A tyrosine flanked by a phenylalanine and a leucine sits in a loop of the cyanobacterial protein XisI, between a short helix and a stretch rich in acidic residues. XisI is our target, and the binder is a nanobody. All structures here are computed, and every change in binding reflects how a prediction model rates the interface rather than a measurement.

Target sequence: MDSLDNYYEVIKSILVEYAKLPYAHGKLERKLVIGEDRRNYVLLTVGELKGKRVHSCIVHLEVVGDKIWIHEDGLEDGITDDLLRAGIPQNKIVLGFYLPHIRRYTEFAVN

Starting nanobody: QVQLQESGGGLVQAGGSLRLSCAASGNIEYVNEMGWYRQAPGKEREFVAAIGRYRFSPYADSVKGRFTISRDNAKNTVYLQMNSLKPEDTAVYYCASLTEDYWGQGTQVTVSS

Co-folded model of the target and the binder:
């Protein structure tokens, strides 16, 4: 089983659980979108709250090579602990929302 | 569009503390991730600390354990608490967006021995 298939199962399992969480207000829901190549994973908030449209990205993960890039992480506690608990090593995770020179001051991979 | 203003710099003895502030104004909803940088005379500007949507704040190795970055969203202000200051911390301190598109004008910190 290659790393892409393993990452797919791990990421899908984590994000499905977040997608199940209820909203307290409005007609909001979470939608998980997975690219056909199993490389992009996007968790969205969509719907309506107080008469206004809501469409925002909560999480965007991308598998690039053998690493998981985090482009967006709006979870309160972040997605990194979930990935680590599922067995993904720190050196396989990239905080893609930081500029490269900042990434070296984290415990994760630079690229 | 976004204006950043640093304050809180000054002269302090080694071992002392200062708290820097960075007040944001304008379209601040686009500045969720902020950082502190510093530049000593004759040296290149260096990264100090960042704060954003992640619960972990990265720090430069030279300041870990001594400096703490924090944010007060009600005041649209980011802080840098600097403890156990050393003469090597003497620099102009700048706040900036983490995209590095918006910069404050800087505040001088001078640490005497």
């Amino acid at each position: 089983m290659d790393s892409l298939d393993n990452y797919y199962e791990v990421i899908k399992s984590i994000l499905v659980e977040y997608a199940k969480l209820p909203y307290a207000h409005g007609k909001l829901e979470r939608k998980l979108v997975i690219g056909e190549d199993r490389r992009n994973y996007v968790l969205l908030t969509v719907g309506e709250l107080k008469g206004k449209r809501v469409h925002s990205c909560i999480v965007h993960l991308e598998v690039v090579g053998d690493k998981i890039w985090i482009h967006e992480d709006g979870l309160e506690d972040g997605i990194t602990d979930d990935l680590l608990r599922a067995g993904i090593p720190q050196n396989k995770i990239v905080l893609g929302f930081y500029l490269p020179h900042i990434r070296r001051y984290t415990e994760f991979a630079v690229n | 569009q976004v204006q950043l203003q640093e304050s809180g710099g000054g002269l302090v003895q080694a071992g002392g503390s200062l708290r820097l502030s960075c007040a944001a104004s304008g379209n601040i909803e686009y500045v969720n991730e902020m950082g502190w940088y510093r530049q000593a005379p004759g040296k290149e500007r260096e990264f100090v600390a960042a704060i954003g949507r992640y619960r972990f704040s990265p720090y430069a190795d030279s300041v870990k354990g001594r400096f703490t970055i924090s944010r007060d969203n009600a005041k649209n202000t980011v802080y840098l608490q600097m403890n156990s200051l050393k003469p090597e911390d003497t620099a102009v301190y700048y706040c900036a967006s983490l995209t590095e598109d918006y910069w404050g004008q800087g505040t001088q910190v001078t640490v005497s021995s």

Numbering runs sequentially along each chain, without an antibody scheme. The tyrosine is the target's Y98. At the start, the binder's CDR2 reaches from the target's acidic E72, D73 and D77 to this ring, framework F47 rests on the target's helix at I102 and Y105, and CDR3 lies by the target's L99 and H101. Every change is in the binder, and each mutant is compared with the template, the best design so far.

We begin with Y54->W + Y59->H. In CDR2, Y54 lies against the target's D73, L95 and F97, while Y59 only grazes its Y105. Introduced into the template, the pair produces no net change in predicted binding. The tryptophan leaves D73 and spreads over the target's L95, F97, Y98, T106 and F108, and H59 stays marginal. Wider coverage need not mean a better interface.

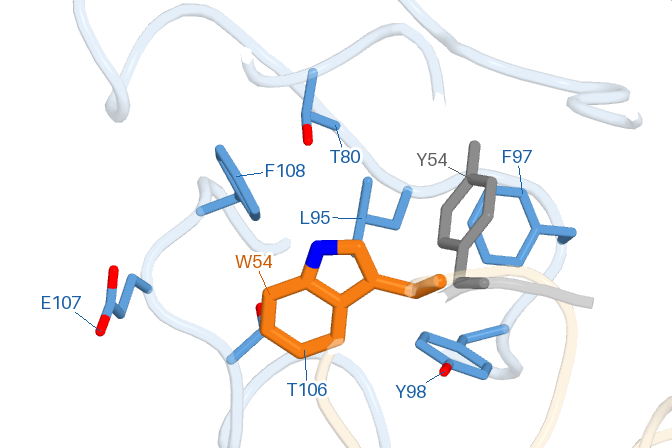
Y54->W near the target's L95, F97, Y98 and F108, with the old side chain gray, the new one orange and target residues blue. Only one of the repeated predictions is pictured each time, with dashes for its possible hydrogen bonds; some don't hold up in repeat predictions, and the text doesn't count them.

Next comes Y54->K + F56->S + Y59->F + T99->S. Besides the same two tyrosines, this replaces CDR2's F56, which brushes the target's Y98, and CDR3's T99, which brushes its L99. Compared with the template, this binder shows essentially no change in predicted affinity. K54 turns to the target's E76, a natural neighbor for a positive charge, and the others remain peripheral. A ring at 54 seems dispensable here.

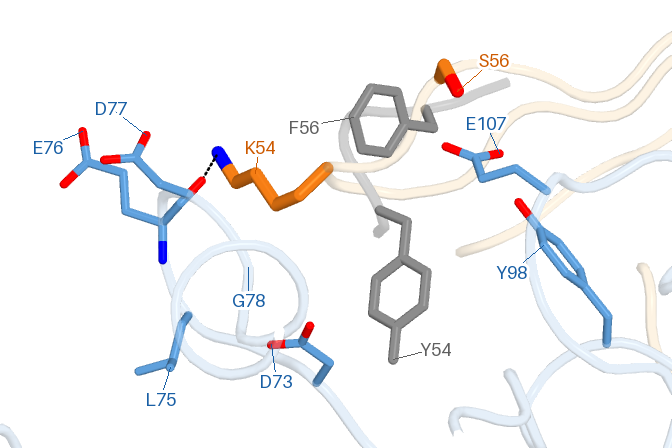
Y54->K + F56->S with the target's D73, E76, D77 and Y98.

R55->H + L98->K replaces a CDR2 arginine that forms a salt bridge with the target's D81 and a hydrogen bond to its D77 backbone, and a CDR3 leucine resting on its Y98. The variant keeps its modelled affinity. Both new residues make only faint contact, but the binder's F56 settles on the target's L95, perhaps compensating.

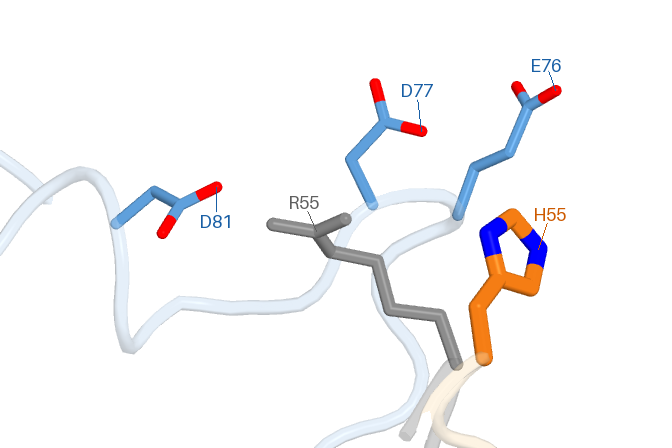
R55->H beside the target's E76, D77 and D81.

P58->Y alters a CDR2 proline nestled against the target's Y98 and Y105. The computed effect is strongly unfavorable for binding. No reliable bound arrangement emerges. A tyrosine is probably too bulky for the space beside these rings, though no trustworthy contacts are available to confirm it.

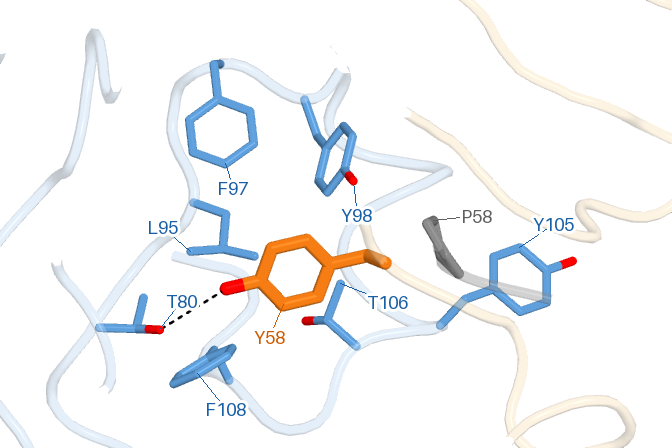
P58->Y among the target's F97, Y98, Y105 and T106.

Y59->F removes only the hydroxyl from a residue that skims the target's Y105. In the template, it produces no net change in predicted binding. Phenylalanine skims Y105 just as lightly, as expected at the rim of a site.

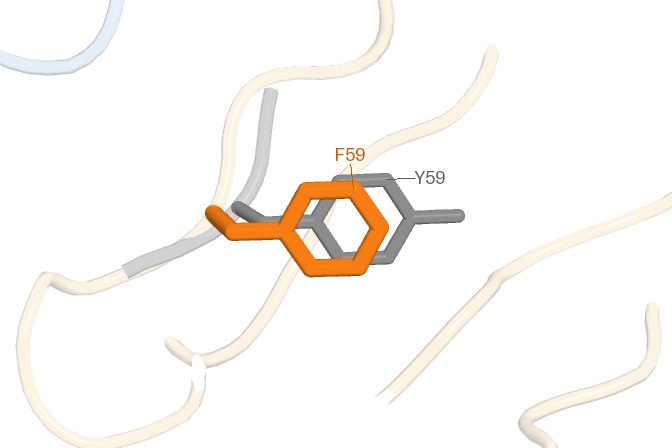
Y59->F, with no target residue near enough to be drawn.

G52->Y puts a side chain on a CDR2 glycine that has no consistent contact with the target. Relative to the template, this binder shows a large gain in predicted affinity. Y52 lies against the target's D73, F97 and Y98 and hydrogen bonds to the D73 backbone. It likely fills vacant space, where a ring with a polar tip suits the boundary between aromatic and acidic surfaces. This mutant becomes the template.

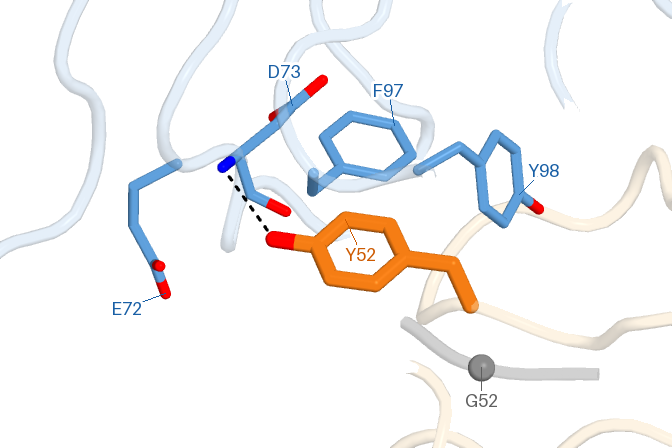
G52->Y with the target's E72, D73, F97 and Y98.

Now take Y52->A + R53->G + L98->G + E100->Y. Along with the new tyrosine and the CDR3 leucine, it replaces R53, salt-bridged to the target's E72, and E100, which touches the target's L99 and hydrogen bonds to its H101. The variant loses much of its predicted affinity. Y100 preserves those CDR3 contacts and A52 still meets the target's F97 and Y98, but the bonds to D73 and E72 disappear. Their loss is a plausible cause, although the changes cannot be separated.

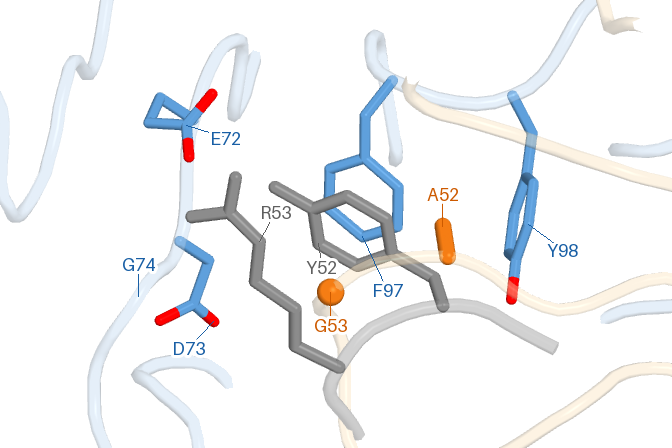
Y52->A + R53->G facing the target's E72, D73, F97 and Y98.

Y52->L + Y54->F + R55->K + E100->V also alters Y52 and E100. In this template, Y54 hydrogen bonds to the target's D73 and touches its G78, while R55 merely grazes its D77. The modelled effect on binding is highly unfavorable. The binder finds no dependable placement. Removing both hydroxyls near D73 may matter, but that is conjecture.

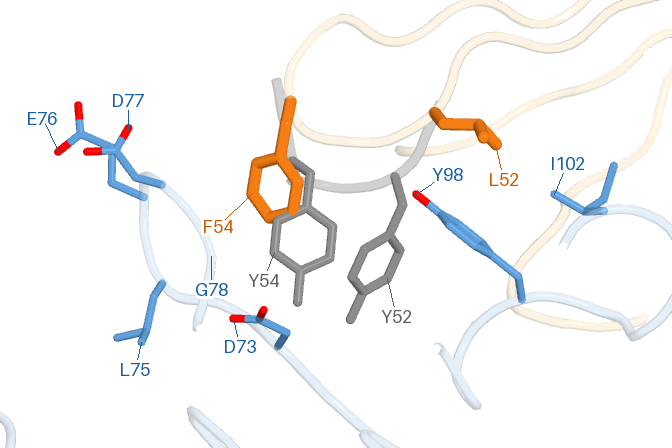
Y52->L + Y54->F near the target's D73, G78 and Y98.

P58->Q + E100->Y changes the proline, now enclosed by the target's Y98, I102, Y105 and T106, and the glutamate bonded to its H101. Introduced into the template, the pair produces a large loss in predicted binding. No convincing complex is obtained. Crowding at 58 would fit the earlier tyrosine result, but E100->Y may contribute.

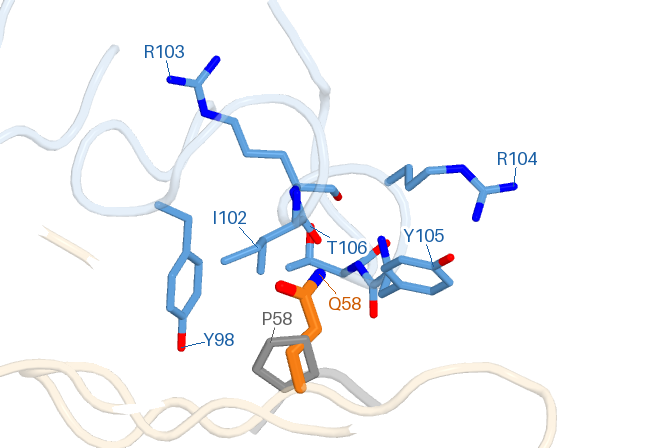
P58->Q laid onto the template's pose, beside the target's Y98, I102, Y105 and T106.

Y54->N + R55->E replaces the tyrosine bonded to the target's D73 and the arginine at the edge of its D77. Against the template, this binder shows a steep drop in computed affinity. N54 only brushes the target's Y98, E55 has no lasting contact, and the binder's L98 and E100 lose their hold. Repulsion between glutamate and the acidic loop is a reasonable suspect.

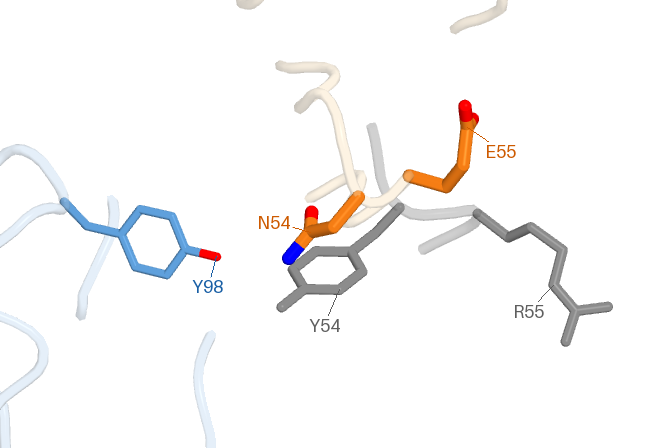
Y54->N + R55->E near the target's Y98, with the old binder laid onto the new pose.

L98->Y + E100->N changes the CDR3 residues that meet the target's Y98, L99 and H101. The variant holds its predicted affinity. The new tyrosine lies on the target's L99 and H101, N100 disengages, and the binder's framework Y37 bonds to H101. The glutamate's role is apparently replaceable.

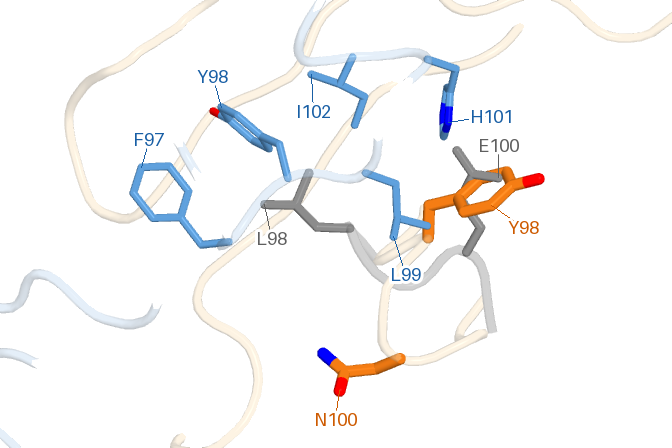
L98->Y + E100->N with the target's Y98, L99, H101 and I102.

T99->N swaps a small polar residue that hardly reaches the target's L99. The predicted effect is neutral for binding. Asparagine is equally remote, so probably little is at stake in this template.

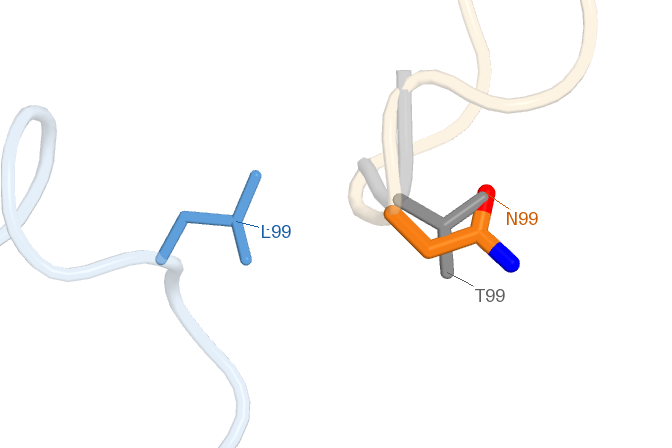
T99->N next to the target's L99.

L98->N makes the leucine resting on the target's Y98 polar. Placed in the template, it produces no net change in modelled binding. N98 shifts to the target's L99, while the binder's N32, E33 and Y37 engage the target's E72, Y98 and H101, respectively. These adjustments may offset the lost packing.

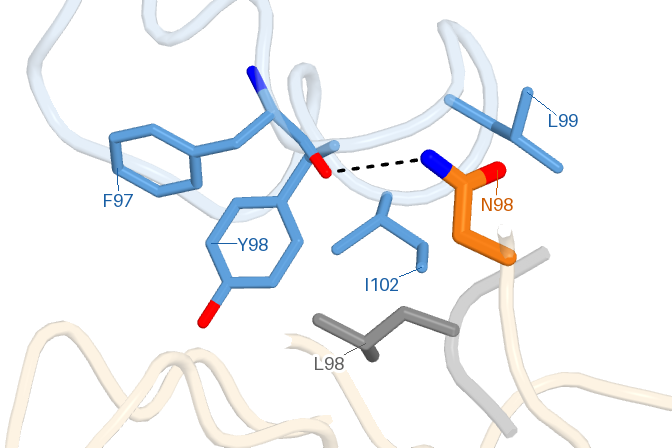
L98->N near the target's F97, Y98, L99 and I102.

R53->G + R55->G strips the arginine paired with the target's E72 and the one skirting its D77. Compared with the template, this binder shows a large loss of predicted affinity. It has no credible docked position. Less positive charge facing the acidic patch and a floppier CDR2 could both be responsible.

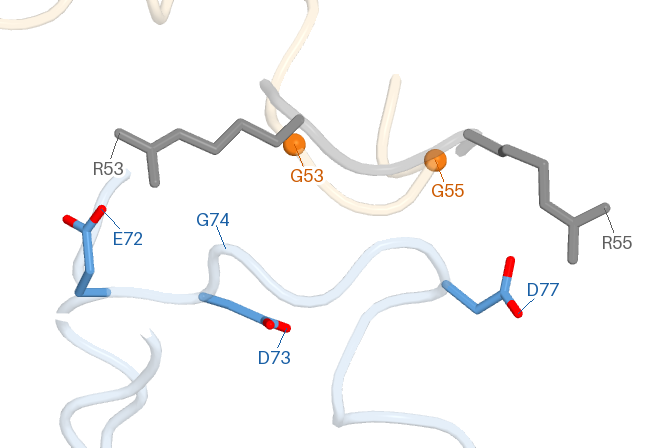
R53->G + R55->G laid onto the template's pose, with the target's E72, D73 and D77.

Y52->K + L98->K places lysines where the tyrosine meets the target's D73, F97 and Y98 and the leucine meets its Y98. The variant loses a great deal of computed affinity. Its placement is too uncertain to read contacts from. Since L98->K was tolerated in an earlier mutant, suspicion falls on losing the ring at 52.

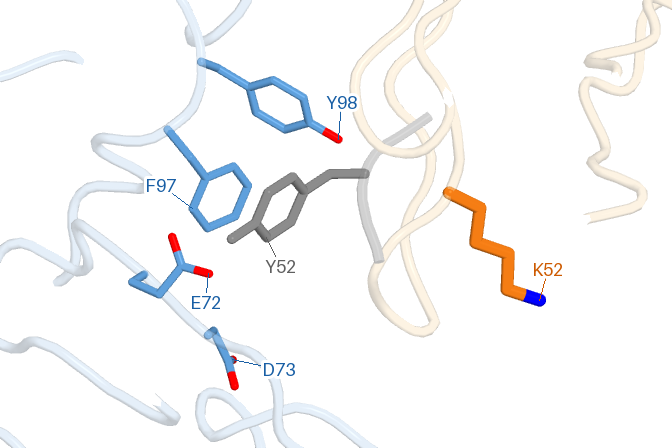
Y52->K laid onto the template's pose, by the target's E72, D73, F97 and Y98.

Y52->M + R55->K + P58->A + E100->R alters the residues that touch, respectively, the target's D73 and aromatic loop, its D77, its Y98 and helix, and its L99 and H101. The predicted effect is strongly unfavorable. The binder shifts, and R53 trades its salt bridge to the target's E72 for a bond to the D73 backbone. M52 retains only the target's Y98, and the other new residues make little or no contact. Again a loss accompanies the removal of Y52, without isolating it.

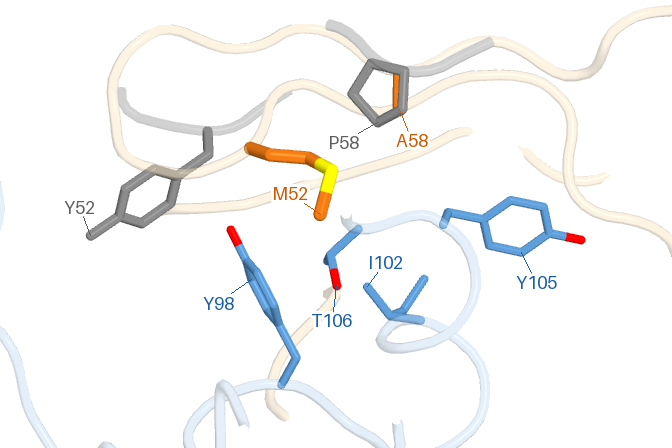
Y52->M + P58->A with the target's Y98, I102, Y105 and T106, the old binder laid onto the new pose.

Y54->N + F56->L replaces the tyrosine on the target's D73 and G78 and the phenylalanine that glances off its Y98. Introduced into the template, the pair produces a gain in predicted binding. N54 comes away from the target, as does the binder's E100, but L56 sits on the target's L95 and F97 and makes a backbone hydrogen bond to its Y98. Leucine plausibly fits this nonpolar patch better, though neither change is tested alone. The contrast with Y54->N + R55->E also points to E55 in that earlier loss. Both changes enter the template.

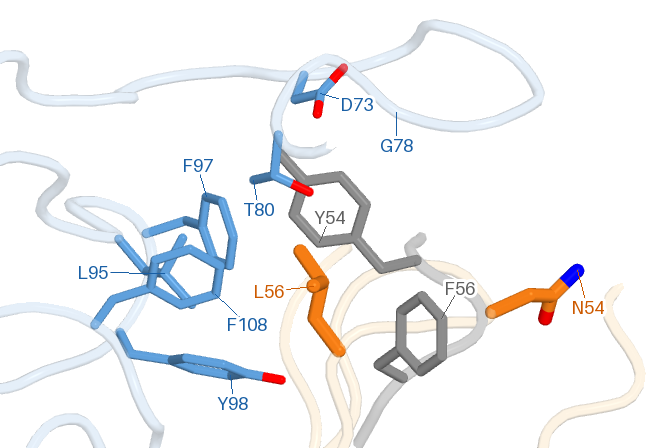
Y54->N + F56->L among the target's D73, L95, F97 and Y98.

Consider N32->K + S57->P + P58->A + T99->N. CDR1's N32 lightly touches the target's E72, S57 its Y98, and T99 now its F97, while P58 lies between the target's Y98 and its helix. Relative to the template, this binder shows a gain in modelled affinity. K32 forms a salt bridge with E72, and N99 hydrogen bonds to the F97 backbone. A58 keeps contact with the target's Y105, and P57, still peripheral, may stiffen CDR2. The new polar links are an attractive explanation, but credit belongs to the set, which is carried forward whole.

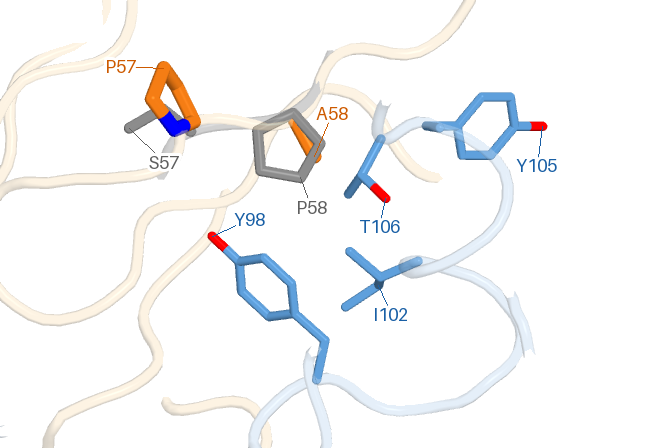
S57->P + P58->A beside the target's Y98, I102, Y105 and T106.

R55->K changes an arginine that now forms a salt bridge with the target's D73, bonds to its D73 and L75 backbone and rests on its G78. The variant keeps its predicted affinity. K55 pairs with the target's E76 instead, and the binder's N54 takes over contact with D73 from Y52. The acidic loop seems to offer alternative partners. The template retains its arginine.

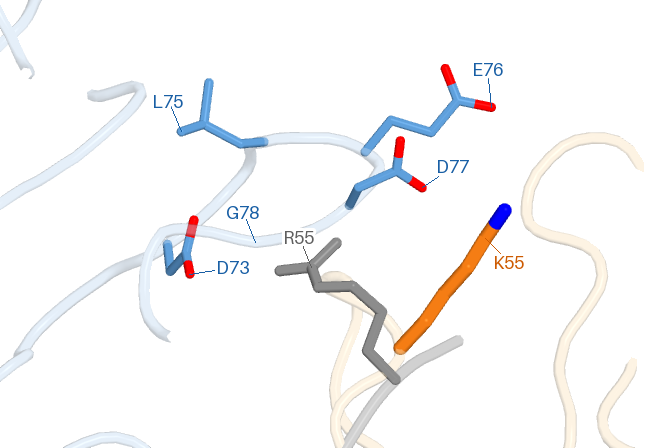
R55->K with the target's D73, L75, E76 and G78.

The best design overall therefore carries N32->K + G52->Y + Y54->N + F56->L + S57->P + P58->A + T99->N. It is predicted to bind far better than the starting nanobody, through a confidently modelled interface.

Final nanobody: QVQLQESGGGLVQAGGSLRLSCAASGNIEYVKEMGWYRQAPGKEREFVAAIYRNRLPAYADSVKGRFTISRDNAKNTVYLQMNSLKPEDTAVYYCASLNEDYWGQGTQVTVSS

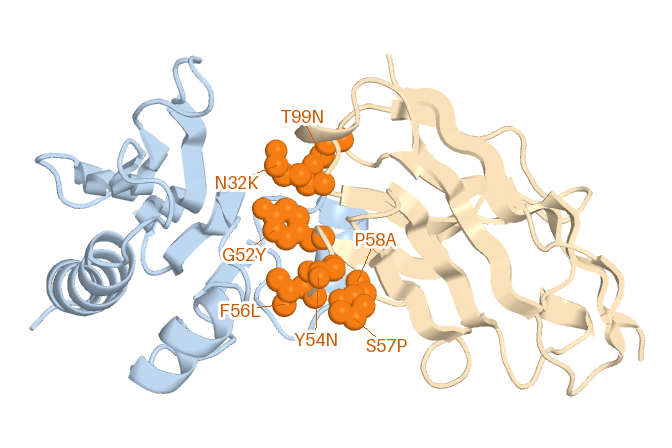
The final complex, with the target pale blue, the binder pale orange and side chains that differ from the start as orange spheres.

What does XisI want from a binder? Above all, the predictions favor tyrosine at binder position 52, its ring on the target's F97 and Y98 and its polar tip toward E72 and D73. This is the only gain traced to a single change, and every mutant replacing it fares much worse, though always with other changes present.

Facing the target's acidic stretch, the predictions favor positive side chains: K32 and R53 at E72, and arginine or lysine at 55. The best design also offers leucine at 56 to the target's L95 and F97, and asparagine at 99 to the F97 backbone. Against the target's helix, framework F47 supplies packing and Y37 a hydrogen bond, while position 58 appears to need something small, such as proline or alanine. Binder positions 54, 59 and 98 tolerate variety. The models argue against bulk at 58, negative charge at 55 and trading the CDR2 arginines for glycine.